# An antibody Fv against a fibronectin type-III domain-containing protein

The target was a fibronectin type-III domain-containing protein from Aculeata.

Target sequence: MGGGGSVQMPTGKPIITSAHNTSATSIYLAWKAPSPDTIHGEFLGYRIGYKPRDKPHMEEKEVYIRNPAIDNHTIRNLQTYTQYLVSLQVFNPEGHGPATTISVMTDEGEVVPFNHPIPGIRPLT

Starting Fv, with heavy chain (HC) and light chain (LC) each numbered sequentially: VH: EVQLVQSGAEVKKPGASVKVSCKASGYTLTDYDMHWVRQAPGQGLEWIGGIYRYPGGTKYRRKFQGRVTMTADTSTSTVYMELSSLRSEDTAVYYCTRKETPGLFSGLGYWGQGTLVTVSS VL: DVQVTQSPSSLSASVGDRVTITCRSSQSDVEIIDPGFLSWYLHKPGKAPQLLIYGASTRASGVPDRFSGSGSGTDFTLTISSLQPEDFATYYCLQLLQSSATFGQGTKVEIK

The predicted pose of the binder on its target:
Amino acid sequence: MGGGGSVQMPTGKPIITSAHNTSATSIYLAWKAPSPDTIHGEFLGYRIGYKPRDKPHMEEKEVYIRNPAIDNHTIRNLQTYTQYLVSLQVFNPEGHGPATTISVMTDEGEVVPFNHPIPGIRPLT
Amino acid sequence: EVQLVQSGAEVKKPGASVKVSCKASGYTLTDYDMHWVRQAPGQGLEWIGGIYRYPGGTKYRRKFQGRVTMTADTSTSTVYMELSSLRSEDTAVYYCTRKETPGLFSGLGYWGQGTLVTVSS
Amino acid sequence: DVQVTQSPSSLSASVGDRVTITCRSSQSDVEIIDPGFLSWYLHKPGKAPQLLIYGASTRASGVPDRFSGSGSGTDFTLTISSLQPEDFATYYCLQLLQSSATFGQGTKVEIK
């Protein structure tokens, strides 16, 4: 075992407060940080991992946000009408903590009947 | 002294499977992720997948999904990579490798000596 | 899938030359890419790869001072300040993330 001090991976996980598609190719996430006492080192920020749900052993695409003050993010360039497994973790220099994992579906795209507005859905532009 | 010692060269026919071993010494096997990397003749280095200590389990490069299985035997401090349905393009030197130091930002500092797998009819 | 692109693919140089190899990691995603995931390797035929640089700029143990790394965001550079005979090899960058890893295509450094 290497290392010059008592450092461990984080033990707390973020709490996802919002998770939904924002388009056919994007997903919005918002969260709260875990207790500072669970970081166990320098709080570097967040890792987001994501992949299509039907491929559980496939490598994830990963986003690293090296700013612990950030509490939201939009994942872009996703496949349409696809269910994604999305994982969110904090990290310190030793590694990442336990993940909060959710499933979110992207929209199929803008298929709205002509001259038939639907409440709560923005009109076609 | 950290050492990774791999099993010897293998010659296989298309459609067969190969299982390469990597015996680790000088550290506790479960304290570090273990990765597998290969290099086919005339090609660059290619990551195949790894066994991860946290949260545990395995991850594989998409092109190997369904053909590769990585396992560990902690009682013998040995990691295995099995590649099935072999094709001629799987001819390569296969390496096991581990990070040099603990921590997120370390690099792959320890490498096995390599195992040549030759797939020919 | 993540792509990591090295350039040049090969170069010819003489002992004593300054050599620079570049690596561009990840796609056009605007997300912060932590330089700490980028490492550099030297590889010679018949031998295992050797770690040179990790964390974009930290030399591994035993690596001579002539090797240096730099960069941030998506663009990274390995510099050999004065090429030695033992430095003729193929060099790779690696983006080593927590659930995946991607090597660049490699840069072969040959004797002029």

Nothing was measured at the bench; all structures and effects on binding were predicted by a model.

## The CDR-H3 and CDR-L3 loops

The predicted affinity of HC L104→S + LC L97→I came out far behind that of the starting Fv, which remained the working design. HC L104 had packed against target F91 and G95 and made a backbone hydrogen bond with target P93, while LC L97 had rested on target E62. The variant could not be placed reliably. Small, polar serine may have left a hydrophobic patch uncovered, but the effects of the two substitutions could not be separated.

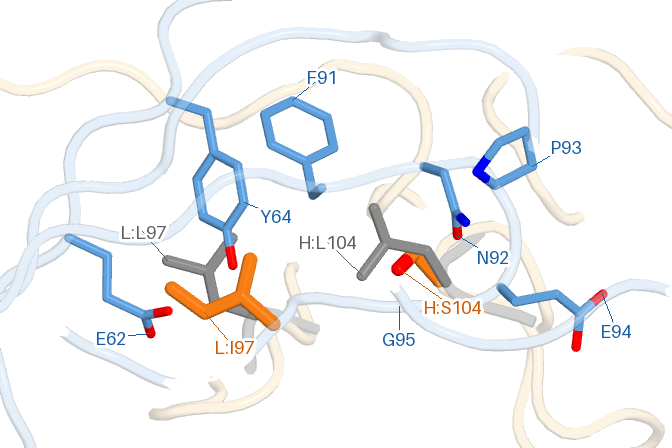
HC L104→S + LC L97→I laid onto the earlier pose, with old side chains in gray, new ones in orange, and target residues including E62, F91 and P93 in blue. Dashes in these pictures mark polar contacts in a single prediction; the text goes by what most predictions agree on, which may be fewer bonds.

With LC S99→R swapped in, the Fv ended up a weaker predicted binder, and the substitution was dropped. This CDR-L3 serine had hydrogen-bonded to target R47 and E62, with a further bond to E62 from its backbone. No dependable pose emerged for the variant. Arginine might seem a natural partner for the glutamate, but a long, positive side chain beside target R47 probably brought crowding or repulsion.

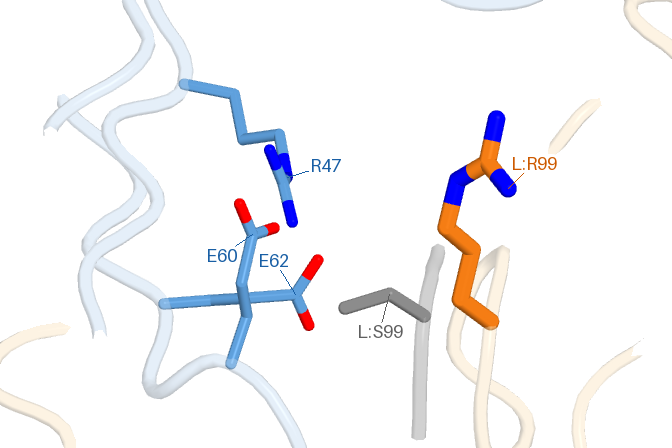
LC S99→R beside target R47, E60 and E62.

Built from the working design, HC G103→K + LC S99→H was predicted to be the stronger binder and took its place. The CDR-H3 glycine had only grazed target P93 and E94, whereas lysine had the reach and charge to form a salt bridge with E94. LC H99 kept the backbone hydrogen bond to target E62 but gave up serine's side-chain bonds. Elsewhere, HC K59 gained packing against target E59 and E60. The salt bridge was a plausible source of the gain, although neither substitution was tried alone.

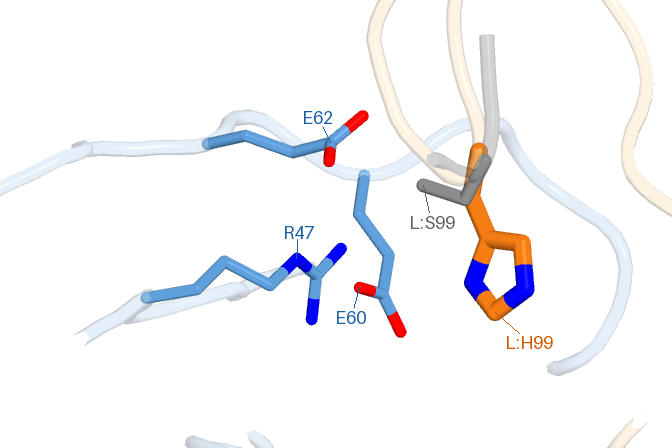
LC S99→H with target R47, E60 and E62.

The design bearing HC L104→I outperformed the working design in predicted binding and was carried forward. Like leucine, isoleucine packed on target F91 and kept the backbone hydrogen bond with target P93. Its other packing moved from target G95 to P93 and H96. The two side chains are equal in size and both hydrophobic, so branching nearer the backbone probably suited the shape of this patch better.

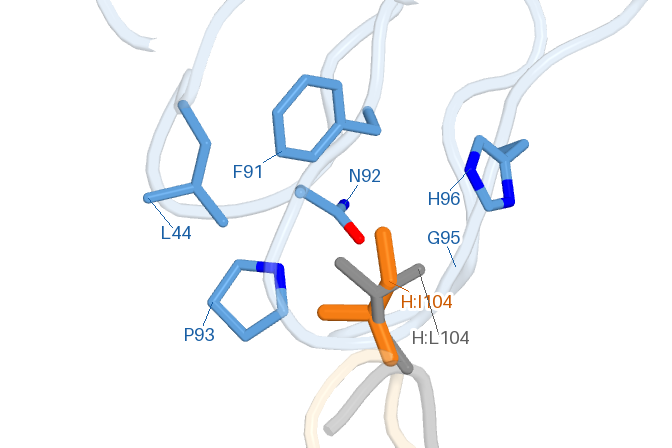
HC L104→I among target L44, F91, P93, G95 and H96.

## Around target R47, E62 and R66

Given LC Q98→D + LC H99→R, the Fv was expected to bind far less readily, and neither substitution was kept. LC Q98 had packed on target R47 and H96, hydrogen-bonded to R47, and used its backbone to bond with target E62 and Y64. LC H99 had also made a backbone bond to E62. The new arrangement was too uncertain to read. Arginine at LC 99 had already fared poorly, and the shorter aspartate may have added to the loss by falling short of glutamine's partners.

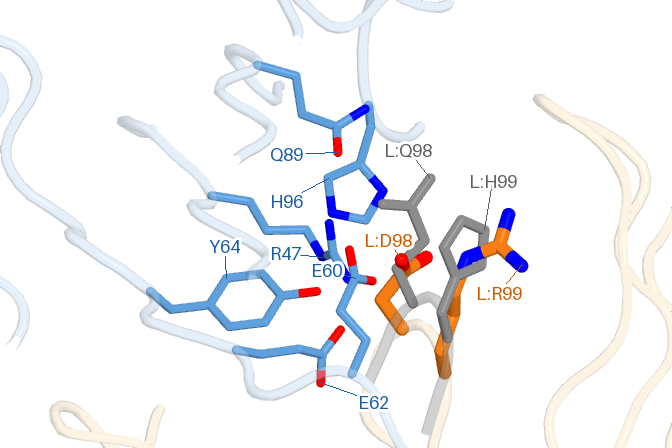
LC Q98→D + LC H99→R near target R47, E62, Y64 and H96.

Set against the working design, HC F105→E came out far behind in computed affinity and was discarded. This CDR-H3 phenylalanine had packed on target L44 and R66. Glutamate could in principle pair with the arginine, but the model found no trustworthy placement for the variant. A broad, nonpolar ring can cover both a leucine and the hydrocarbon stem of an arginine, and losing that surface was the likely cost.

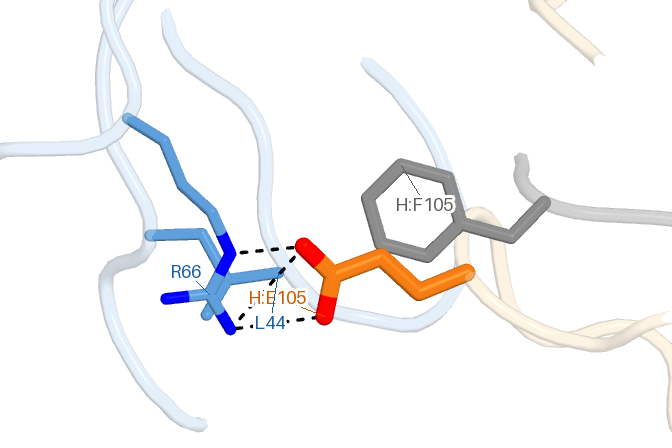
HC F105→E facing target L44 and R66.

Swapping in LC S100→Y left a much weaker predicted binder, so serine stayed. It had hydrogen-bonded to target E62 through both its backbone and its side chain. Tyrosine also offers a hydroxyl, but at the far end of a bulky ring. With no reliable pose to inspect, one reasonable inference was that this part of CDR-L3 needed a compact hydrogen-bond donor.

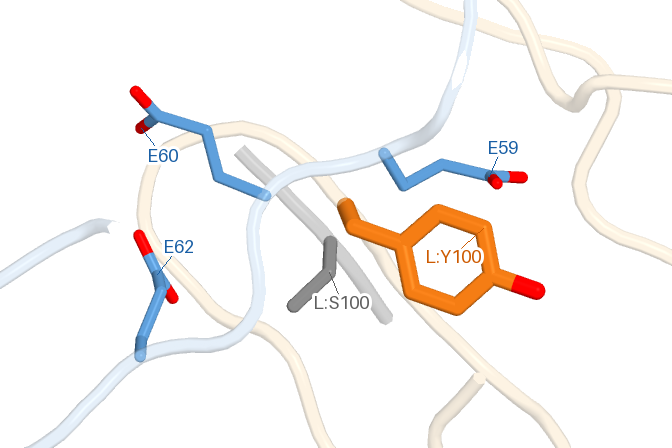
LC S100→Y alongside target E59, E60 and E62.

The LC Q98→E variant of the working design was by far the weaker binder in the prediction and was set aside. Its position on the target was unresolved, as was the fate of glutamine's contacts with target R47, H96, E62 and Y64. Glutamate has nearly the shape of glutamine, which pointed to the added charge or the lost amide donor. Repulsion from target E62 may have outweighed attraction to R47, a reading that also fitted the earlier aspartate design.

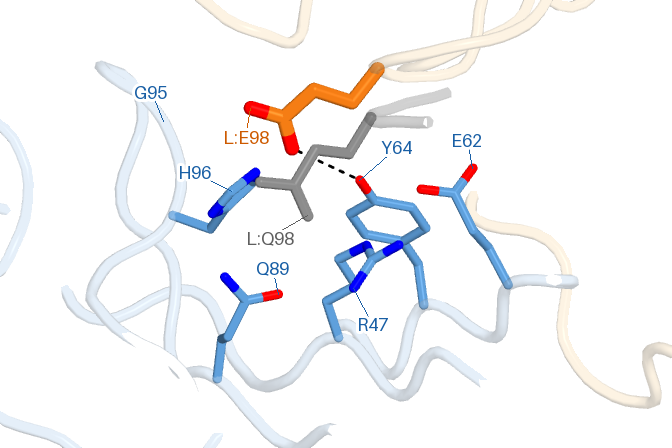
LC Q98→E amid target R47, E62, Y64, Q89 and H96.

The Fv bearing LC L97→R outperformed the working design in modelled binding and replaced it. Leucine had lain against target E62 and Y64, whereas arginine formed a salt bridge with E62, probably a better use of an acidic neighbor. Contacts changed farther away too. HC I104 gained packing on target G95, and LC V30 gained packing and a backbone hydrogen bond with target Y50. Meanwhile, HC W47 lost contact with target E59, and HC T58 and HC Y60 lost hydrogen bonds with target H57.

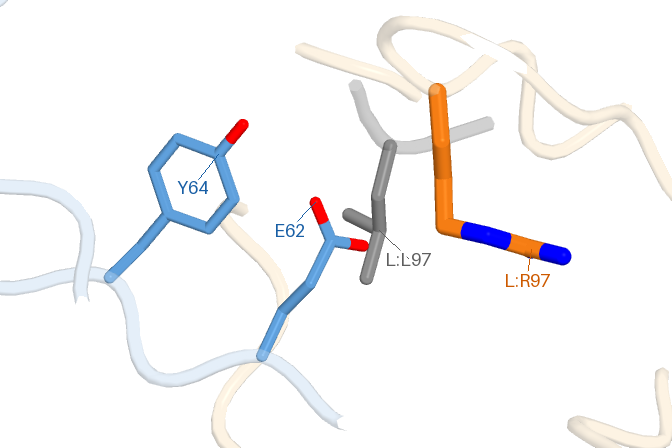
LC L97→R next to target E62 and Y64.

With HC F105→E introduced into this newer working design, the Fv was predicted to bind far less readily, and phenylalanine was again retained. This time the contacts could be read: glutamate formed a salt bridge with target R66 in place of the ring's packing on L44 and R66. The pose shifted, LC D34 gained packing on target R66, and LC V30 lost its contacts with target Y50 and N77. The charge pair apparently could not repay the lost nonpolar contact, perhaps because pulling charged groups away from water has its own cost.

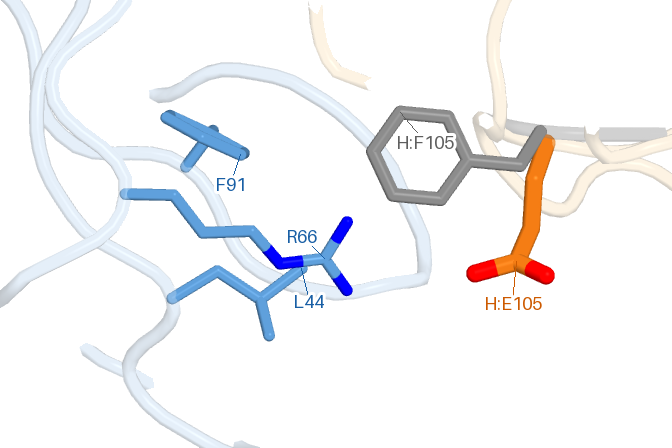
HC F105→E with target L44, R66 and F91.

## The light-chain loops and CDR-H2

The computed affinity of LC F37→Y fell far behind that of the working design, which stood unchanged. This CDR-L1 phenylalanine had packed against target Y64. Tyrosine adds only a hydroxyl, which may have lacked room or been costly to bury. The variant did not settle into a credible pose, so contacts could not explain the size of the loss.

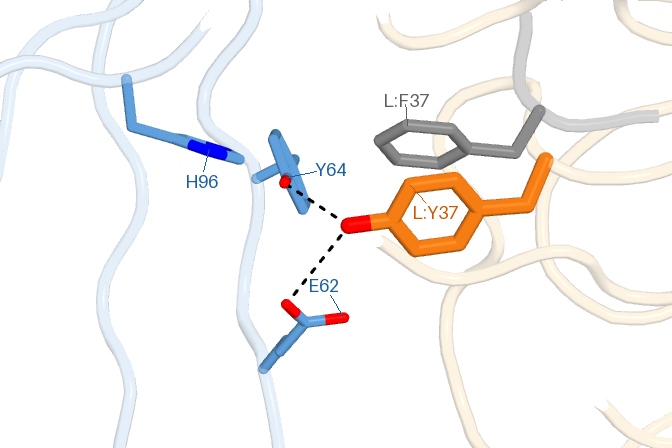
LC F37→Y near target E62, Y64 and H96.

With LC F37→I swapped in instead, the Fv ended up a much weaker predicted binder, and this substitution was also dropped. Isoleucine preserved the hydrophobic character but removed the flat ring that had met target Y64, and its own contacts remained uncertain. Together with the tyrosine result, this suggested that the site favored phenylalanine's particular shape and nonpolar edge.

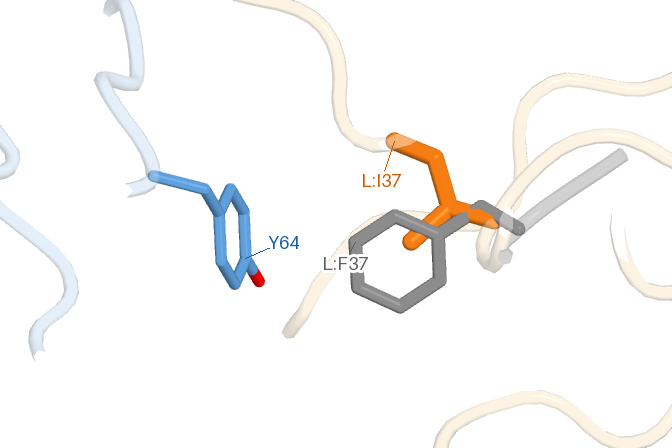
LC F37→I opposite target Y64.

Built from the working design, LC Q98→Y was the stronger binder in the model and was adopted. By this stage, glutamine only packed on target H96. Tyrosine kept that contact, packed on target R47 and hydrogen-bonded to target Q89. Its neutral ring and hydroxyl probably spanned these partners without the charge of the acidic replacements. Elsewhere, HC R53 gained packing on target M9 and HC Y54 on target P98, although HC K59 came close to the like-charged target K51 and LC V30 lost packing on target Y50.

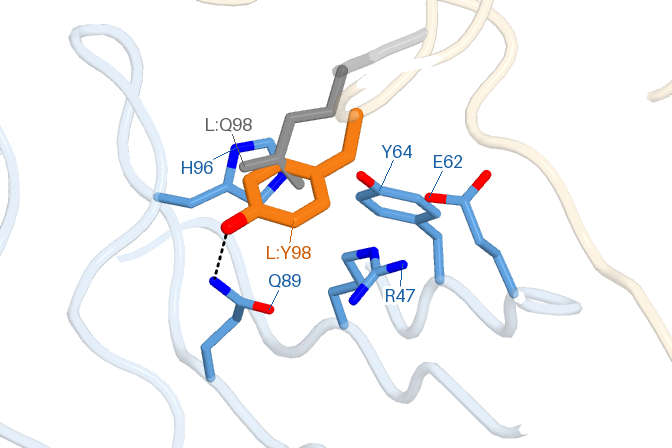
LC Q98→Y among target R47, E62, Y64, Q89 and H96.

The design bearing LC S100→P greatly underperformed the working design in predicted binding and was not kept. Serine's hydrogen-bond partner at this point had been target E59. Proline lacks both a hydroxyl and a backbone NH, and it restricts how a loop can bend. The variant's binding geometry was unclear, but the outcome, like that for tyrosine here, was consistent with a need for a small donor.

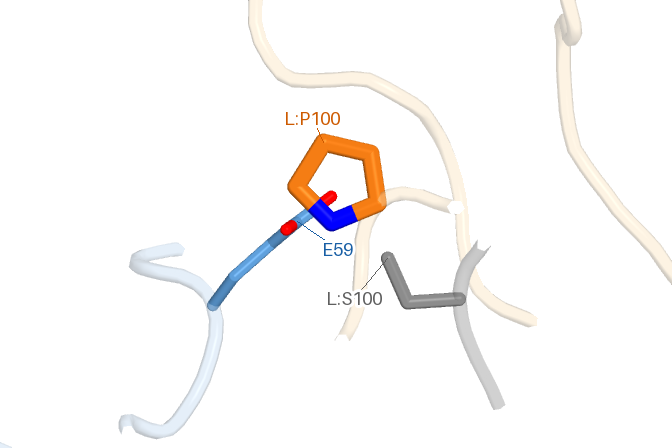
LC S100→P laid onto the earlier pose, beside target E59.

Carrying HC R53→S + LC F37→Y, the Fv was expected to bind far less readily, and both substitutions were rejected. In CDR-H2, arginine had packed on target M9, whereas serine made no lasting contact. LC Y37 still packed on target Y64 and even added a hydrogen bond to it. However, HC Y54 lost its packing on target P98, and HC Q65 lost its hydrogen bond to target H57. Since LC F37→Y had fared badly alone, the loss could not be assigned to the serine.

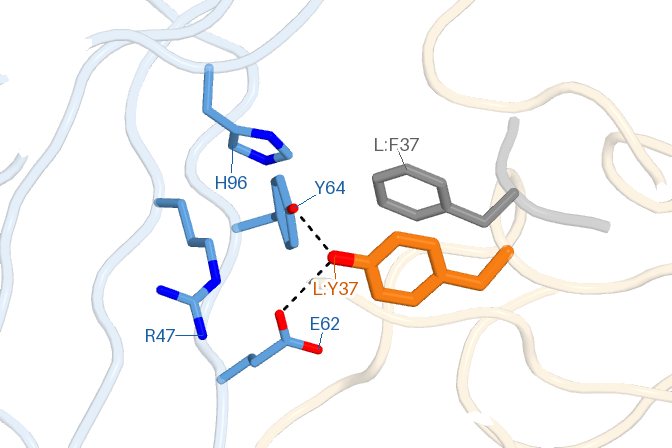
LC F37→Y with target R47, E62, Y64 and H96.

## The interface as a whole

The best design combined HC G103→K + HC L104→I + LC L97→R + LC Q98→Y + LC S99→H. It was predicted to bind far better than the starting Fv, and its interface was modelled with confidence.

Final sequence: VH: EVQLVQSGAEVKKPGASVKVSCKASGYTLTDYDMHWVRQAPGQGLEWIGGIYRYPGGTKYRRKFQGRVTMTADTSTSTVYMELSSLRSEDTAVYYCTRKETPKIFSGLGYWGQGTLVTVSS VL: DVQVTQSPSSLSASVGDRVTITCRSSQSDVEIIDPGFLSWYLHKPGKAPQLLIYGASTRASGVPDRFSGSGSGTDFTLTISSLQPEDFATYYCLQLRYHSATFGQGTKVEIK

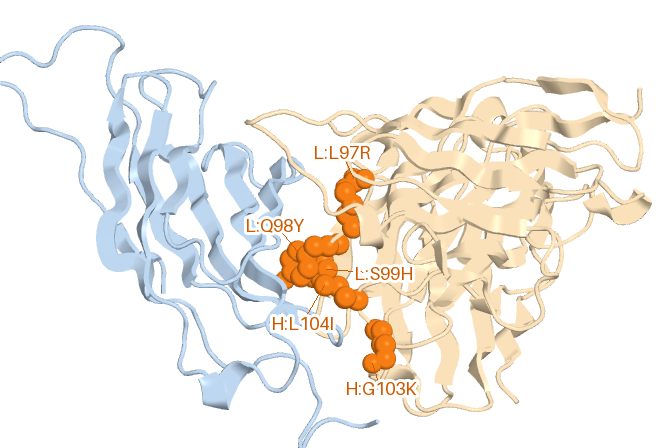
The whole final complex, with the target in pale blue, the binder in pale orange, and side chains that differ from the start as orange spheres.

In CDR-H3, the predictions favored a branched hydrophobic side chain at HC 104 against target F91, P93, G95 and H96, and phenylalanine at HC 105 over target L44 and R66. Lysine at HC 103 paired with target E94, though its benefit was seen only together with histidine at LC 99.

On the light chain, they favored arginine at LC 97, which ended up bridging target E59 and E62, and tyrosine at LC 98 against target R47, Q89 and H96. They also favored keeping a small hydrogen-bond donor at LC 100 and phenylalanine at LC 37 against target Y64. Backbone bonds from LC I32 to target E62 and Y64, and a salt bridge from LC D34 to target R66, supported the interface but were never probed by substitution.

The changes to avoid, on these predictions, were acidic residues at LC 98 or HC 105, arginine at LC 99, tyrosine or proline at LC 100, and tyrosine or isoleucine at LC 37. A new salt bridge or hydrogen bond did not by itself make a better design: the favored designs added such bonds while keeping the packing on target L44, Y64 and F91.